Reading the interface of a thioredoxin minibinder

The starting design is a helical minibinder of 86 residues that rests mainly by its fourth helix against a thioredoxin from an unclassified Armatimonadota bacterium.

Target sequence: MSNPIIQLTTANFKSEVLDNETPILIDFWAPWCGPCRAMKPILAEVAETVAGKARIAQLNVDDEPEIASIFGISSIPTCYLMKGNRALTSFTGVLPPGEVASRILAKVDTV

Starting binder sequence: GKFRMMSEEEFEEYAKYMGDPGAKFFKKLSKEFEGMTKKEIRKEMRKIIKELKANAEDDEDNEEFNAAIGAQVIFFFMVQEMDEDD

The two are predicted to dock like this:
Amino acid sequence: MSNPIIQLTTANFKSEVLDNETPILIDFWAPWCGPCRAMKPILAEVAETVAGKARIAQLNVDDEPEIASIFGISSIPTCYLMKGNRALTSFTGVLPPGEVASRILAKVDTV
Amino acid sequence: GKFRMMSEEEFEEYAKYMGDPGAKFFKKLSKEFEGMTKKEIRKEMRKIIKELKANAEDDEDNEEFNAAIGAQVIFFFMVQEMDEDD
Repeated sequence: MSNPIIQLTTANFKSEVLDNETPILIDFWAPWCGPCRAMKPILAEVAETVAGKARIAQLNVDDEPEIASIFGISSIPTCYLMKGNRALTSFTGVLPPGEVASRILAKVDTV
Repeated sequence: GKFRMMSEEEFEEYAKYMGDPGAKFFKKLSKEFEGMTKKEIRKEMRKIIKELKANAEDDEDNEEFNAAIGAQVIFFFMVQEMDEDD
């Protein structure tokens, strides 16, 4: 397994995101969110496509409301692409895996 | 506990990875938060990001909003170490 989806919490956010220079796409989701369930299989496919260039994570906004607040999350699913403490891009809603991967690669491949 | 501005060396360590707009925003927030408690900072952070998001019009690559996110993440973990001070 080369690129497993990371379950982000307050306890591991610093080490996985801030202290790691490899870009990471964070999916903000909640159990009550019907469309959010479609993201997990999409992100599994994206993780294979971007392996070695970016990591994939999910963060449950019900469990981590303070982190969701920091990102100004007002609708879900919402994804942020982070590199350390820098947000590179974001998007809201369910997107096809090719589109998600393309958005990630556009930001990590320009440097 | 109450927030105090970080040293120049601490600030430079965080600023390396922000780019110019992020570093300016981070320094501005450090001044605004001076003397605030942990609770006050968190409340102000929510207010700031809400206002910036309203002005960004959901532009996915809005540089100011993205810089604010970065600064907010750093401040969240910095103030995590503070006493609640109720």

Along that helix, binder V73 and F77 cover a hydrophobic patch around target F13 and L18, with binder F76 beside them, while binder F65, N66 and I69 lie across target F71, Y80 and A87. The third helix runs past target E66, G72 and S74, and loops add polar contacts at the edges.

All structures here are computed, and each change in binding reflects how a structure prediction rates that variant's interface, with nothing measured. Each round mutates the baseline, meaning the best design so far.

Round 1 makes L52N and V73L. Binder L52 has no steady contact with the target, while V73 sits against target F13, L18 and F71. The pair is expected to help and becomes the baseline. L73 keeps those partners and adds target I70, and N52 stays out of contact. Binder I49 also shifts from target G72 to S69 and I70, and binder R42 loses its salt bridge to target E66. The longer leucine plausibly fills the patch better, though the two mutations are not tested apart.

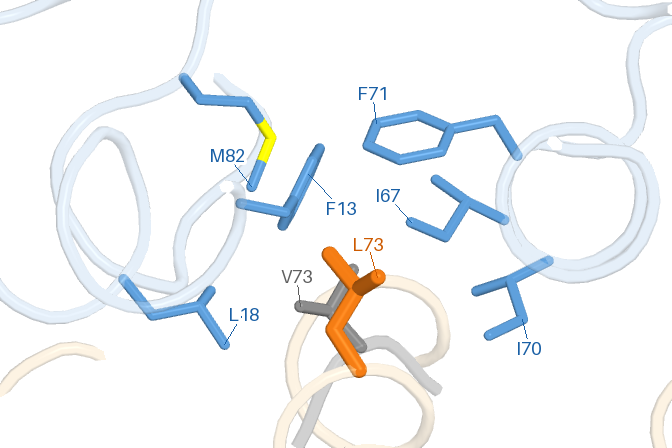
V73L among target F13, L18, I70 and F71, with the old side chain gray, the new one orange and target residues blue. In every panel, a dashed line is a polar contact in that particular model; the text goes by what most predictions agree on, which may be fewer bonds.

Round 2 tries E60H in a loop, where the glutamate only grazes target S90 and F91. Predicted binding stays about the same, so E60 remains. The histidine lies against target S90 and hydrogen bonds to it and to T92. Such bonds may do little more than replace bonds to water.

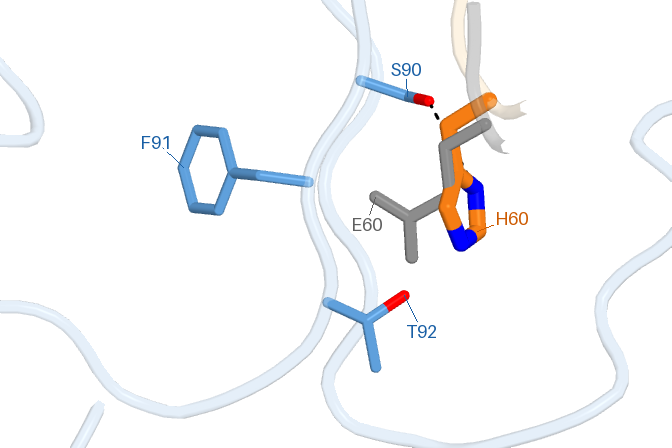
E60H beside target S90, F91 and T92.

Round 3 combines Y17G, A56R and N66L. Loop residue Y17 brushes target E21, N85 and R86, A56 on the third helix has no steady partner, and N66 rests on target A87. Together they are expected to help, and all three are carried forward. L66 now covers target Y80 as well as A87, R56 hydrogen bonds to the backbone of target G72, and G17 remains marginal. Binder K16 gains a backbone hydrogen bond to target N85, and binder I69 regains target A87. Better hydrophobic packing, the arginine's reach and a more flexible loop could each contribute.

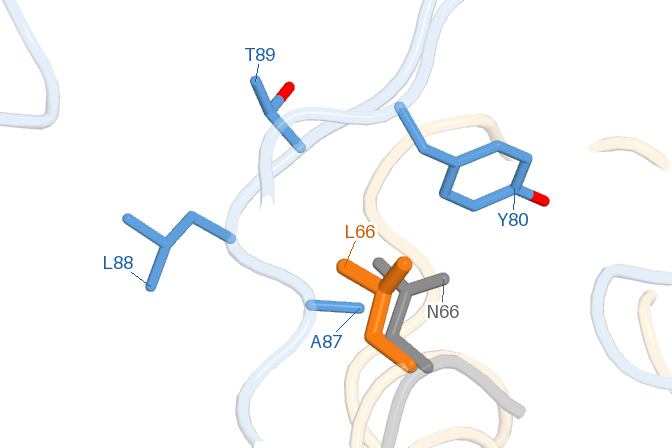
N66L with target Y80, A87, L88 and T89.

In round 4, G70V adds a side chain on the fourth helix, where glycine only skims target N85. No real change in binding is expected, and the baseline stands. The valine meets target N85, R86 and A87, but binder F65, I69 and Q72 lose contact with target F71, A87 and I70, respectively. The gains and losses may simply cancel.

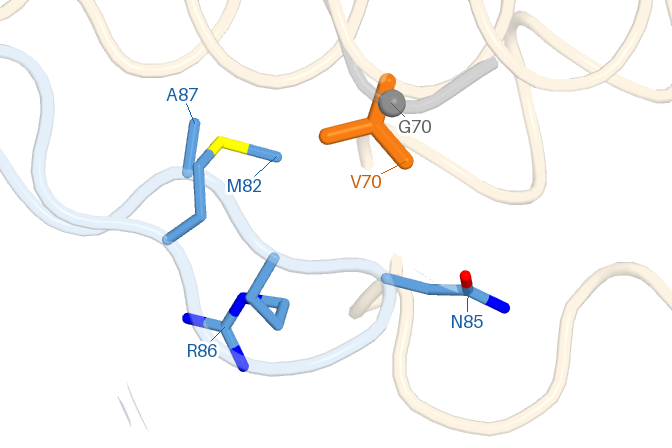
G70V near target M82, N85, R86 and A87.

Round 5 makes I49L on the third helix, where isoleucine lies against target S69 and I70. This is expected to hurt, so I49 stays. Leucine touches the same two residues, while binder Q72 loses target I70 and binder K53 gains a hydrogen bond to the backbone of target I73. The two side chains are equal in size, so shape is the likely cause: isoleucine branches closer to the backbone.

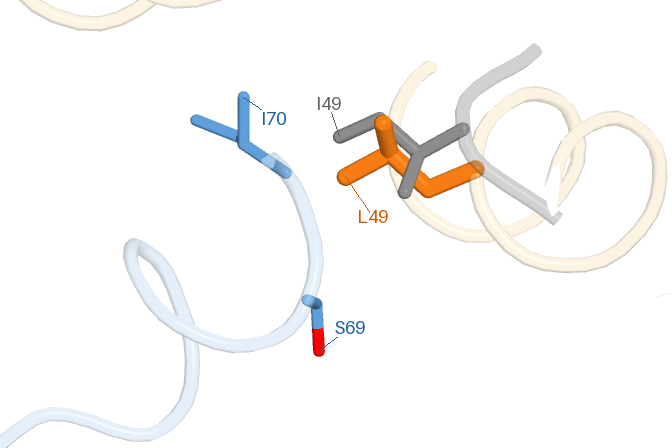
I49L against target S69 and I70.

Round 6 pairs F65Y with F77Q. Binder F65 now leans on target F71, and F77 spans target T10, F13, K14 and L18. The prediction is that the pair hurts, and it is dropped. Y65 trades its packing for a hydrogen bond to the backbone of target F71, and Q77 holds only target K14 and L18. Both mutations give up nonpolar contact, so either could be responsible.

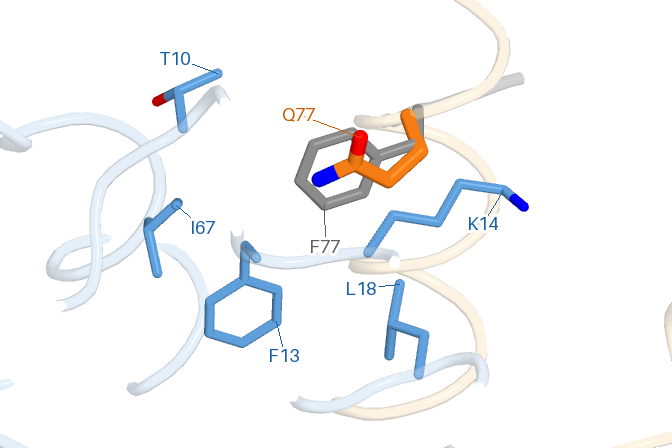
F77Q with target T10, F13, K14 and L18.

Round 7 brings K53A, G70V and F77E. K53 on the third helix rests on target G72, G70 skims target N85, and F77 covers target T10, F13, K14 and L18. The set is expected to hurt badly and is discarded. E77 retains only target K14, A53 scarcely reaches target G72, and V70 again meets target N85, R86 and A87. Since G70V alone changes little, suspicion falls on the shortened lysine and on placing a charge over a hydrophobic patch.

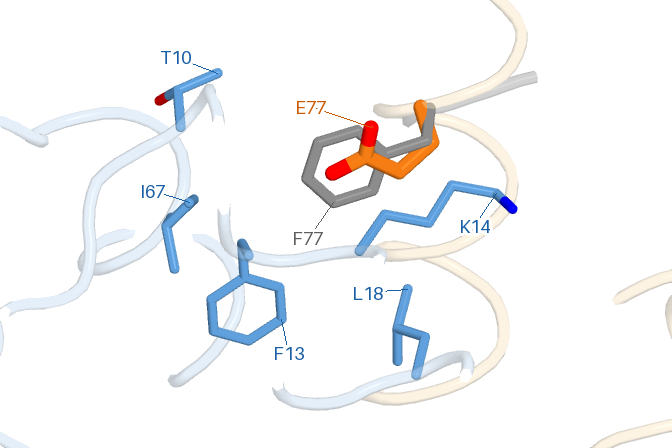
F77E with target T10, F13, K14 and L18.

Round 8 tests G19T, at a loop position with no steady target contact. The mutation is expected to help and joins the baseline. Threonine only brushes target R86, so contacts do not explain the gain. It may restrict the loop's motion, since threonine allows fewer backbone conformations than glycine.

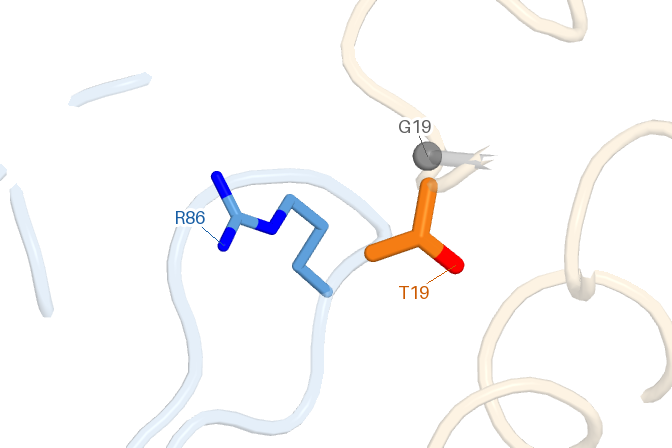
G19T near target R86.

Round 9 makes L66R, G70V and E84D. L66 lies on target Y80 and A87, G70 skims target N85, and E84 in the binder's tail has no steady partner. The expected effect is neutral, and none is kept. R66 preserves leucine's contacts, extends to target L88 and T89, and hydrogen bonds to the backbone of target A87. V70 meets target N85 and R86, and D84 stays free. Arginine's hydrocarbon stem can probably stand in for leucine.

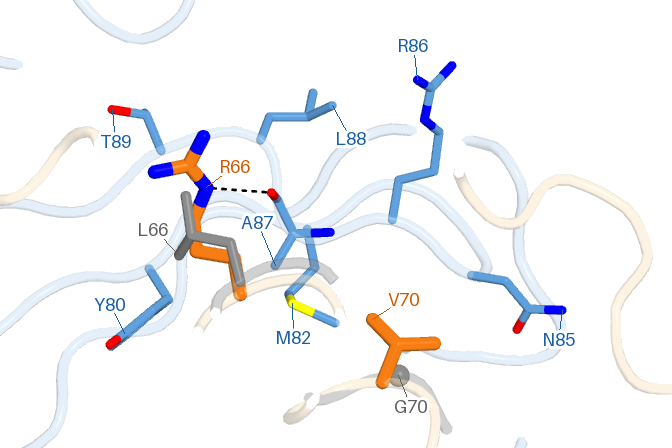
L66R and G70V alongside target Y80, M82 and N85 through T89.

Round 10 introduces Y14F, I49K and Q72E. Y14 on the first helix grazes target N85, I49 sits on target S69 and I70, and Q72 on the fourth helix also contacts target I70. These are expected to hurt a great deal, and the baseline holds. K49 keeps target I70 and hydrogen bonds to its backbone but loses target S69, E72 hardly reaches target I70, and F14 remains peripheral. Two new charges beside a nonpolar side chain may be costly, because they must shed water to pack there.

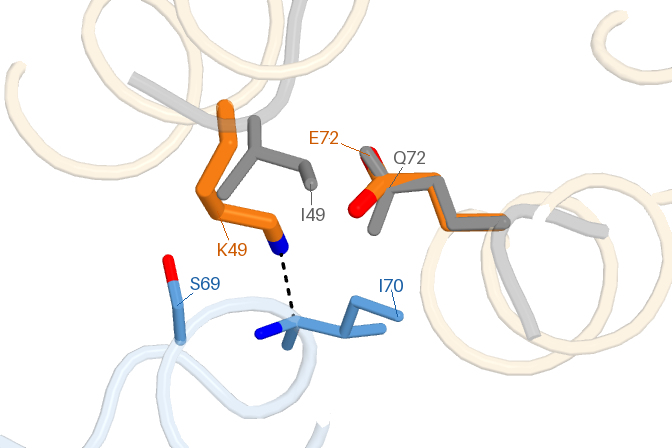
I49K and Q72E around target S69 and I70.

Round 11 combines I49V, L66R and F76H. I49 contacts target S69 and I70, L66 target Y80 and A87, and F76 target E66 and I70. Binding is predicted to be much as before, so nothing is adopted. V49 and H76 keep their predecessors' partners, while R66 leaves target Y80 and hydrogen bonds to the backbone of target A87 and L88. Valine branches near the backbone as isoleucine does, which may be why it seems better tolerated than leucine.

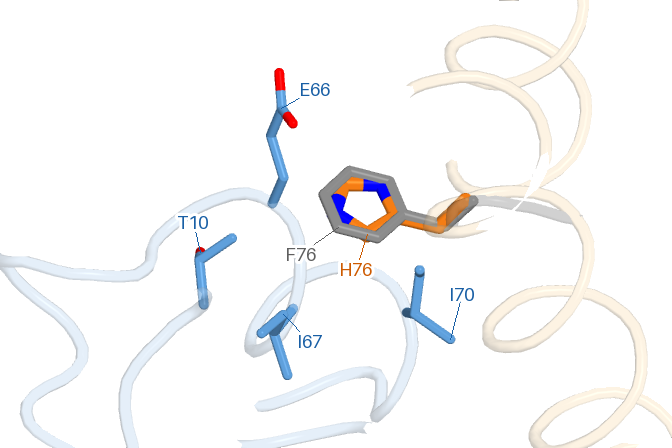
F76H among target T10, E66, I67 and I70.

Round 12 takes just L66R and F76H, replacing the leucine on target Y80 and A87 and the phenylalanine on target E66 and I70. The pair is expected neither to help nor to hurt, and is set aside. Both positions keep those contacts, and R66 adds target L88 and T89, while binder R56 loses a hydrogen bond it has made to target Y80. A polar ring may be acceptable at position 76 because one of its partners is charged.

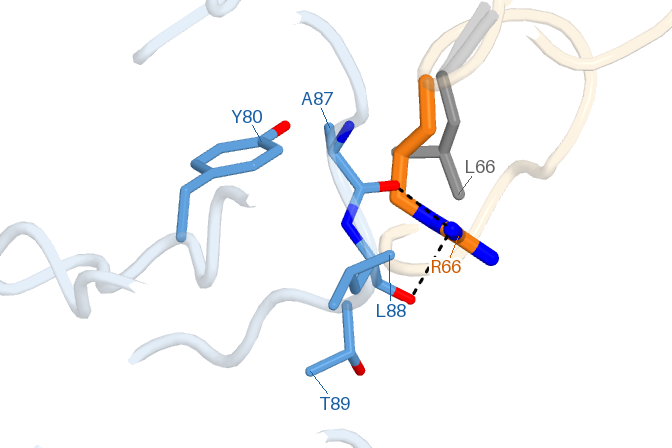
L66R with target Y80, A87, L88 and T89.

In round 13 the mutations are I49L, L73K and Q80L. I49 rests on target S69 and I70, L73 nestles among target F13, L18, I70 and F71, and Q80 on the fourth helix grazes target T10. The trio is expected to hurt severely and is rejected. The binder can no longer be placed with confidence, so there are no new contacts to read. A lysine in the hydrophobic patch is the likeliest cause, although I49L is already unfavorable alone.

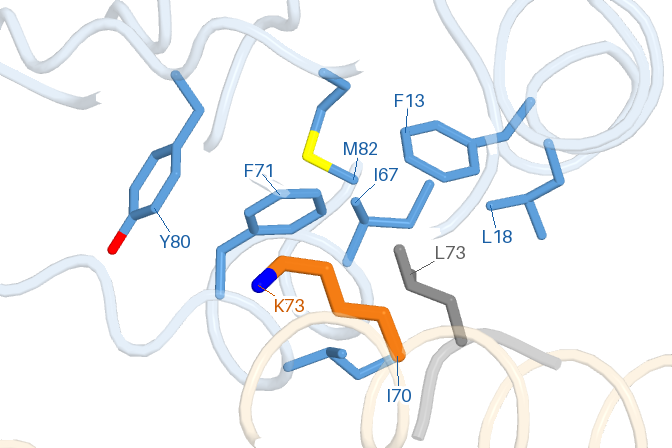
L73K with target F13, L18, I70 and F71.

Round 14 tries M18Y, L66M and Q80A. Binder M18, in a loop, lies on target N85, L66 on target Y80 and A87, and Q80 just reaches target T10. This combination is expected to hurt, leaving the baseline in place. Y18 keeps target N85, M66 keeps both partners and adds target T89, and A80 has no steady contact. These small differences offer no clear explanation.

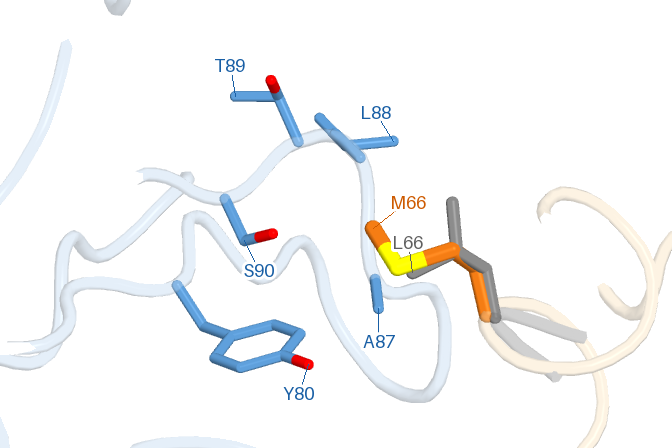
L66M beside target Y80 and A87 through S90.

Round 15 makes Y14W, A15N and Q72S. On the first helix, Y14 grazes target N85 and A15 has no steady partner, while Q72 lies against target I70. Taken together they are expected to hurt, and all are dropped. W14 reaches target K14 and N15 brushes target N85, but S72 nearly loses target I70. That lost packing may outweigh the additions, though round 4 loses it too at no net cost.

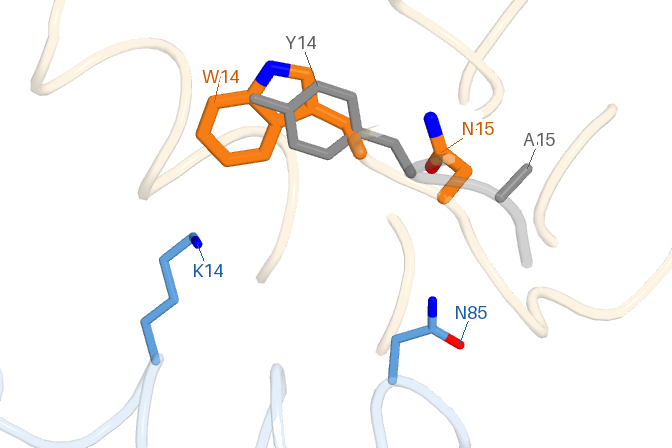
Y14W and A15N near target K14 and N85.

Round 16 pairs L66R with I74V on the fourth helix. L66 covers target Y80 and A87, and I74 rests on target N85. Predicted binding holds level, and the baseline is unchanged. R66 keeps both partners, adds target L88 and hydrogen bonds to the backbone of target A87, while V74 only skims target L18 and N85. Close packing at position 74 therefore looks dispensable, at least alongside this arginine.

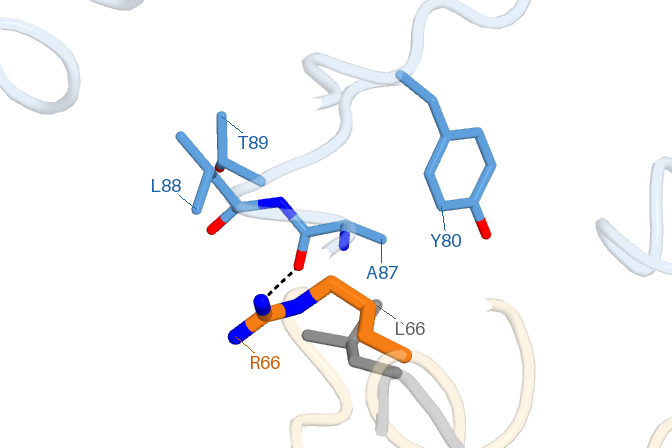
L66R against target Y80, A87, L88 and T89.

Round 17 tests Y14N, replacing a tyrosine in faint contact with target N85. It is expected to make little difference, so Y14 stays. Asparagine touches the same residue just as lightly, suggesting that the ring contributes little to the interface.

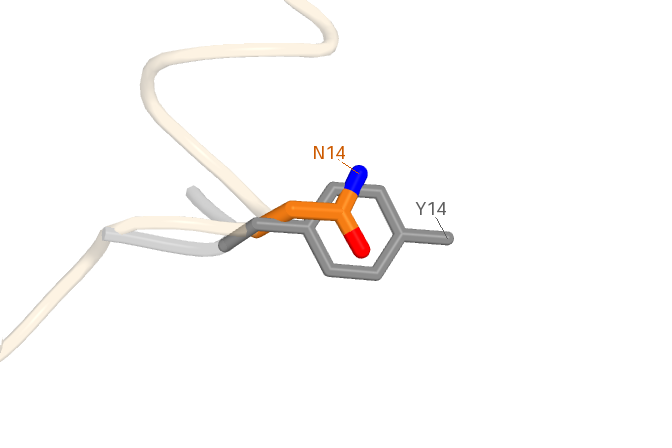
Y14N, with no target residue close enough to be drawn.

Round 18 joins I49V and L66R, where isoleucine meets target S69 and I70 and leucine meets target Y80 and A87. Neither gain nor loss is expected, and neither mutation is kept. V49 holds both partners. R66 lies on target A87 and hydrogen bonds to the backbone there and at target L88, but both it and binder R56 lose target Y80. The arginine seems to exchange one set of contacts for another of similar worth.

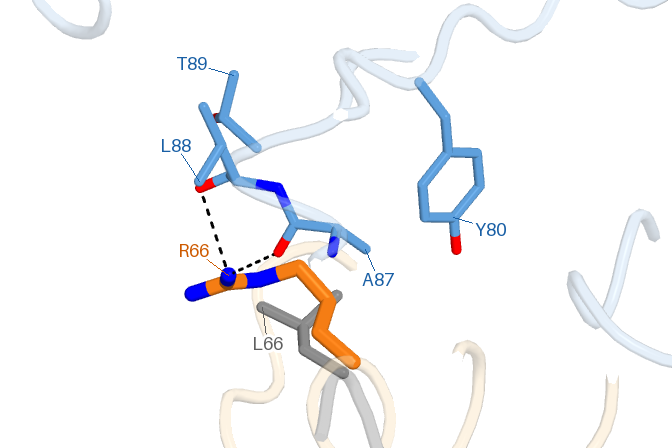
L66R near target Y80, A87, L88 and T89.

Round 19 makes M18L and L73F. Binder M18 rests on target N85, and L73 sits among target F13, L18, I70 and F71. The two are expected to hurt and are not retained. The new leucine keeps target N85 and adds a backbone hydrogen bond to it. F73 adds target I67, but binder F77 loses target T10. The larger ring may crowd its neighbor, though the loop mutation could share the blame.

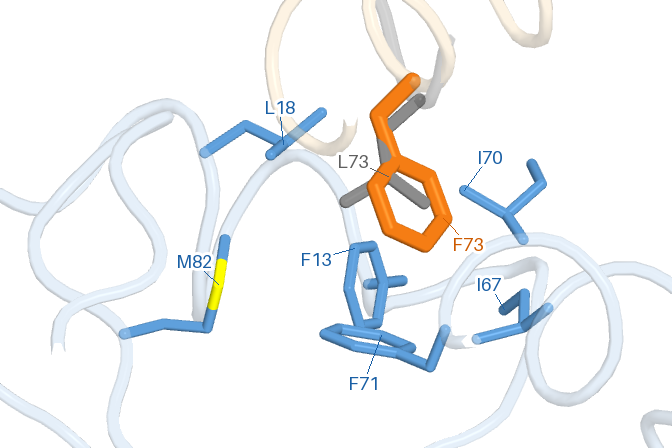
L73F among target F13, L18, I67, I70 and F71.

The best design overall is the baseline from round 8, carrying Y17G, G19T, L52N, A56R, N66L and V73L. It is predicted to bind far better than the start, and its interface is modelled with confidence.

Final binder sequence: GKFRMMSEEEFEEYAKGMTDPGAKFFKKLSKEFEGMTKKEIRKEMRKIIKENKANREDDEDNEEFLAAIGAQLIFFFMVQEMDEDD

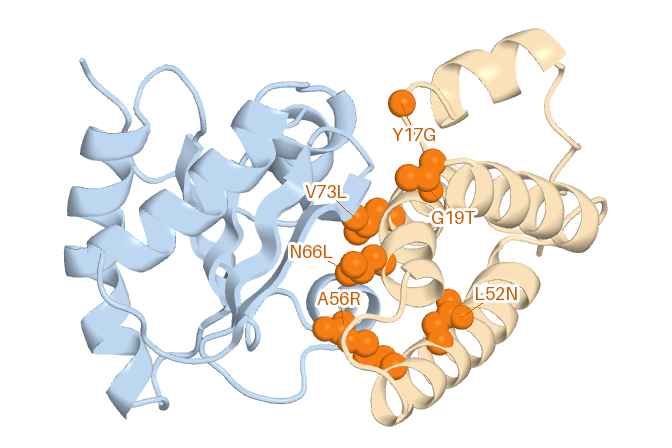
The final complex, with the target pale blue, the binder pale orange and side chains that differ from the start as orange spheres.

The predictions favor a binder that lays a hydrophobic helix face across target F13, L18, I70, F71 and Y80. At its center they favor leucine at binder position 73 and phenylalanine at 77, supported by F65 and I69. Variants with lysine or phenylalanine at 73, or glutamine or glutamate at 77, all fare worse, though always in company with other mutations. Position 66 suits leucine against target Y80 and A87, with arginine apparently a near equal.

Beside target I70, the predictions favor isoleucine or valine at binder position 49 over leucine, and keeping glutamine at 72. In the loop near target R86, they prefer threonine to glycine at position 19. Binder positions 14, 60, 70, 74 and 76 each tolerate at least one substitution. The main things to avoid are new charges against the hydrophobic surface and the exchange of central packing for hydrogen bonds, and extra contacts at the rim do not by themselves bring better predicted binding.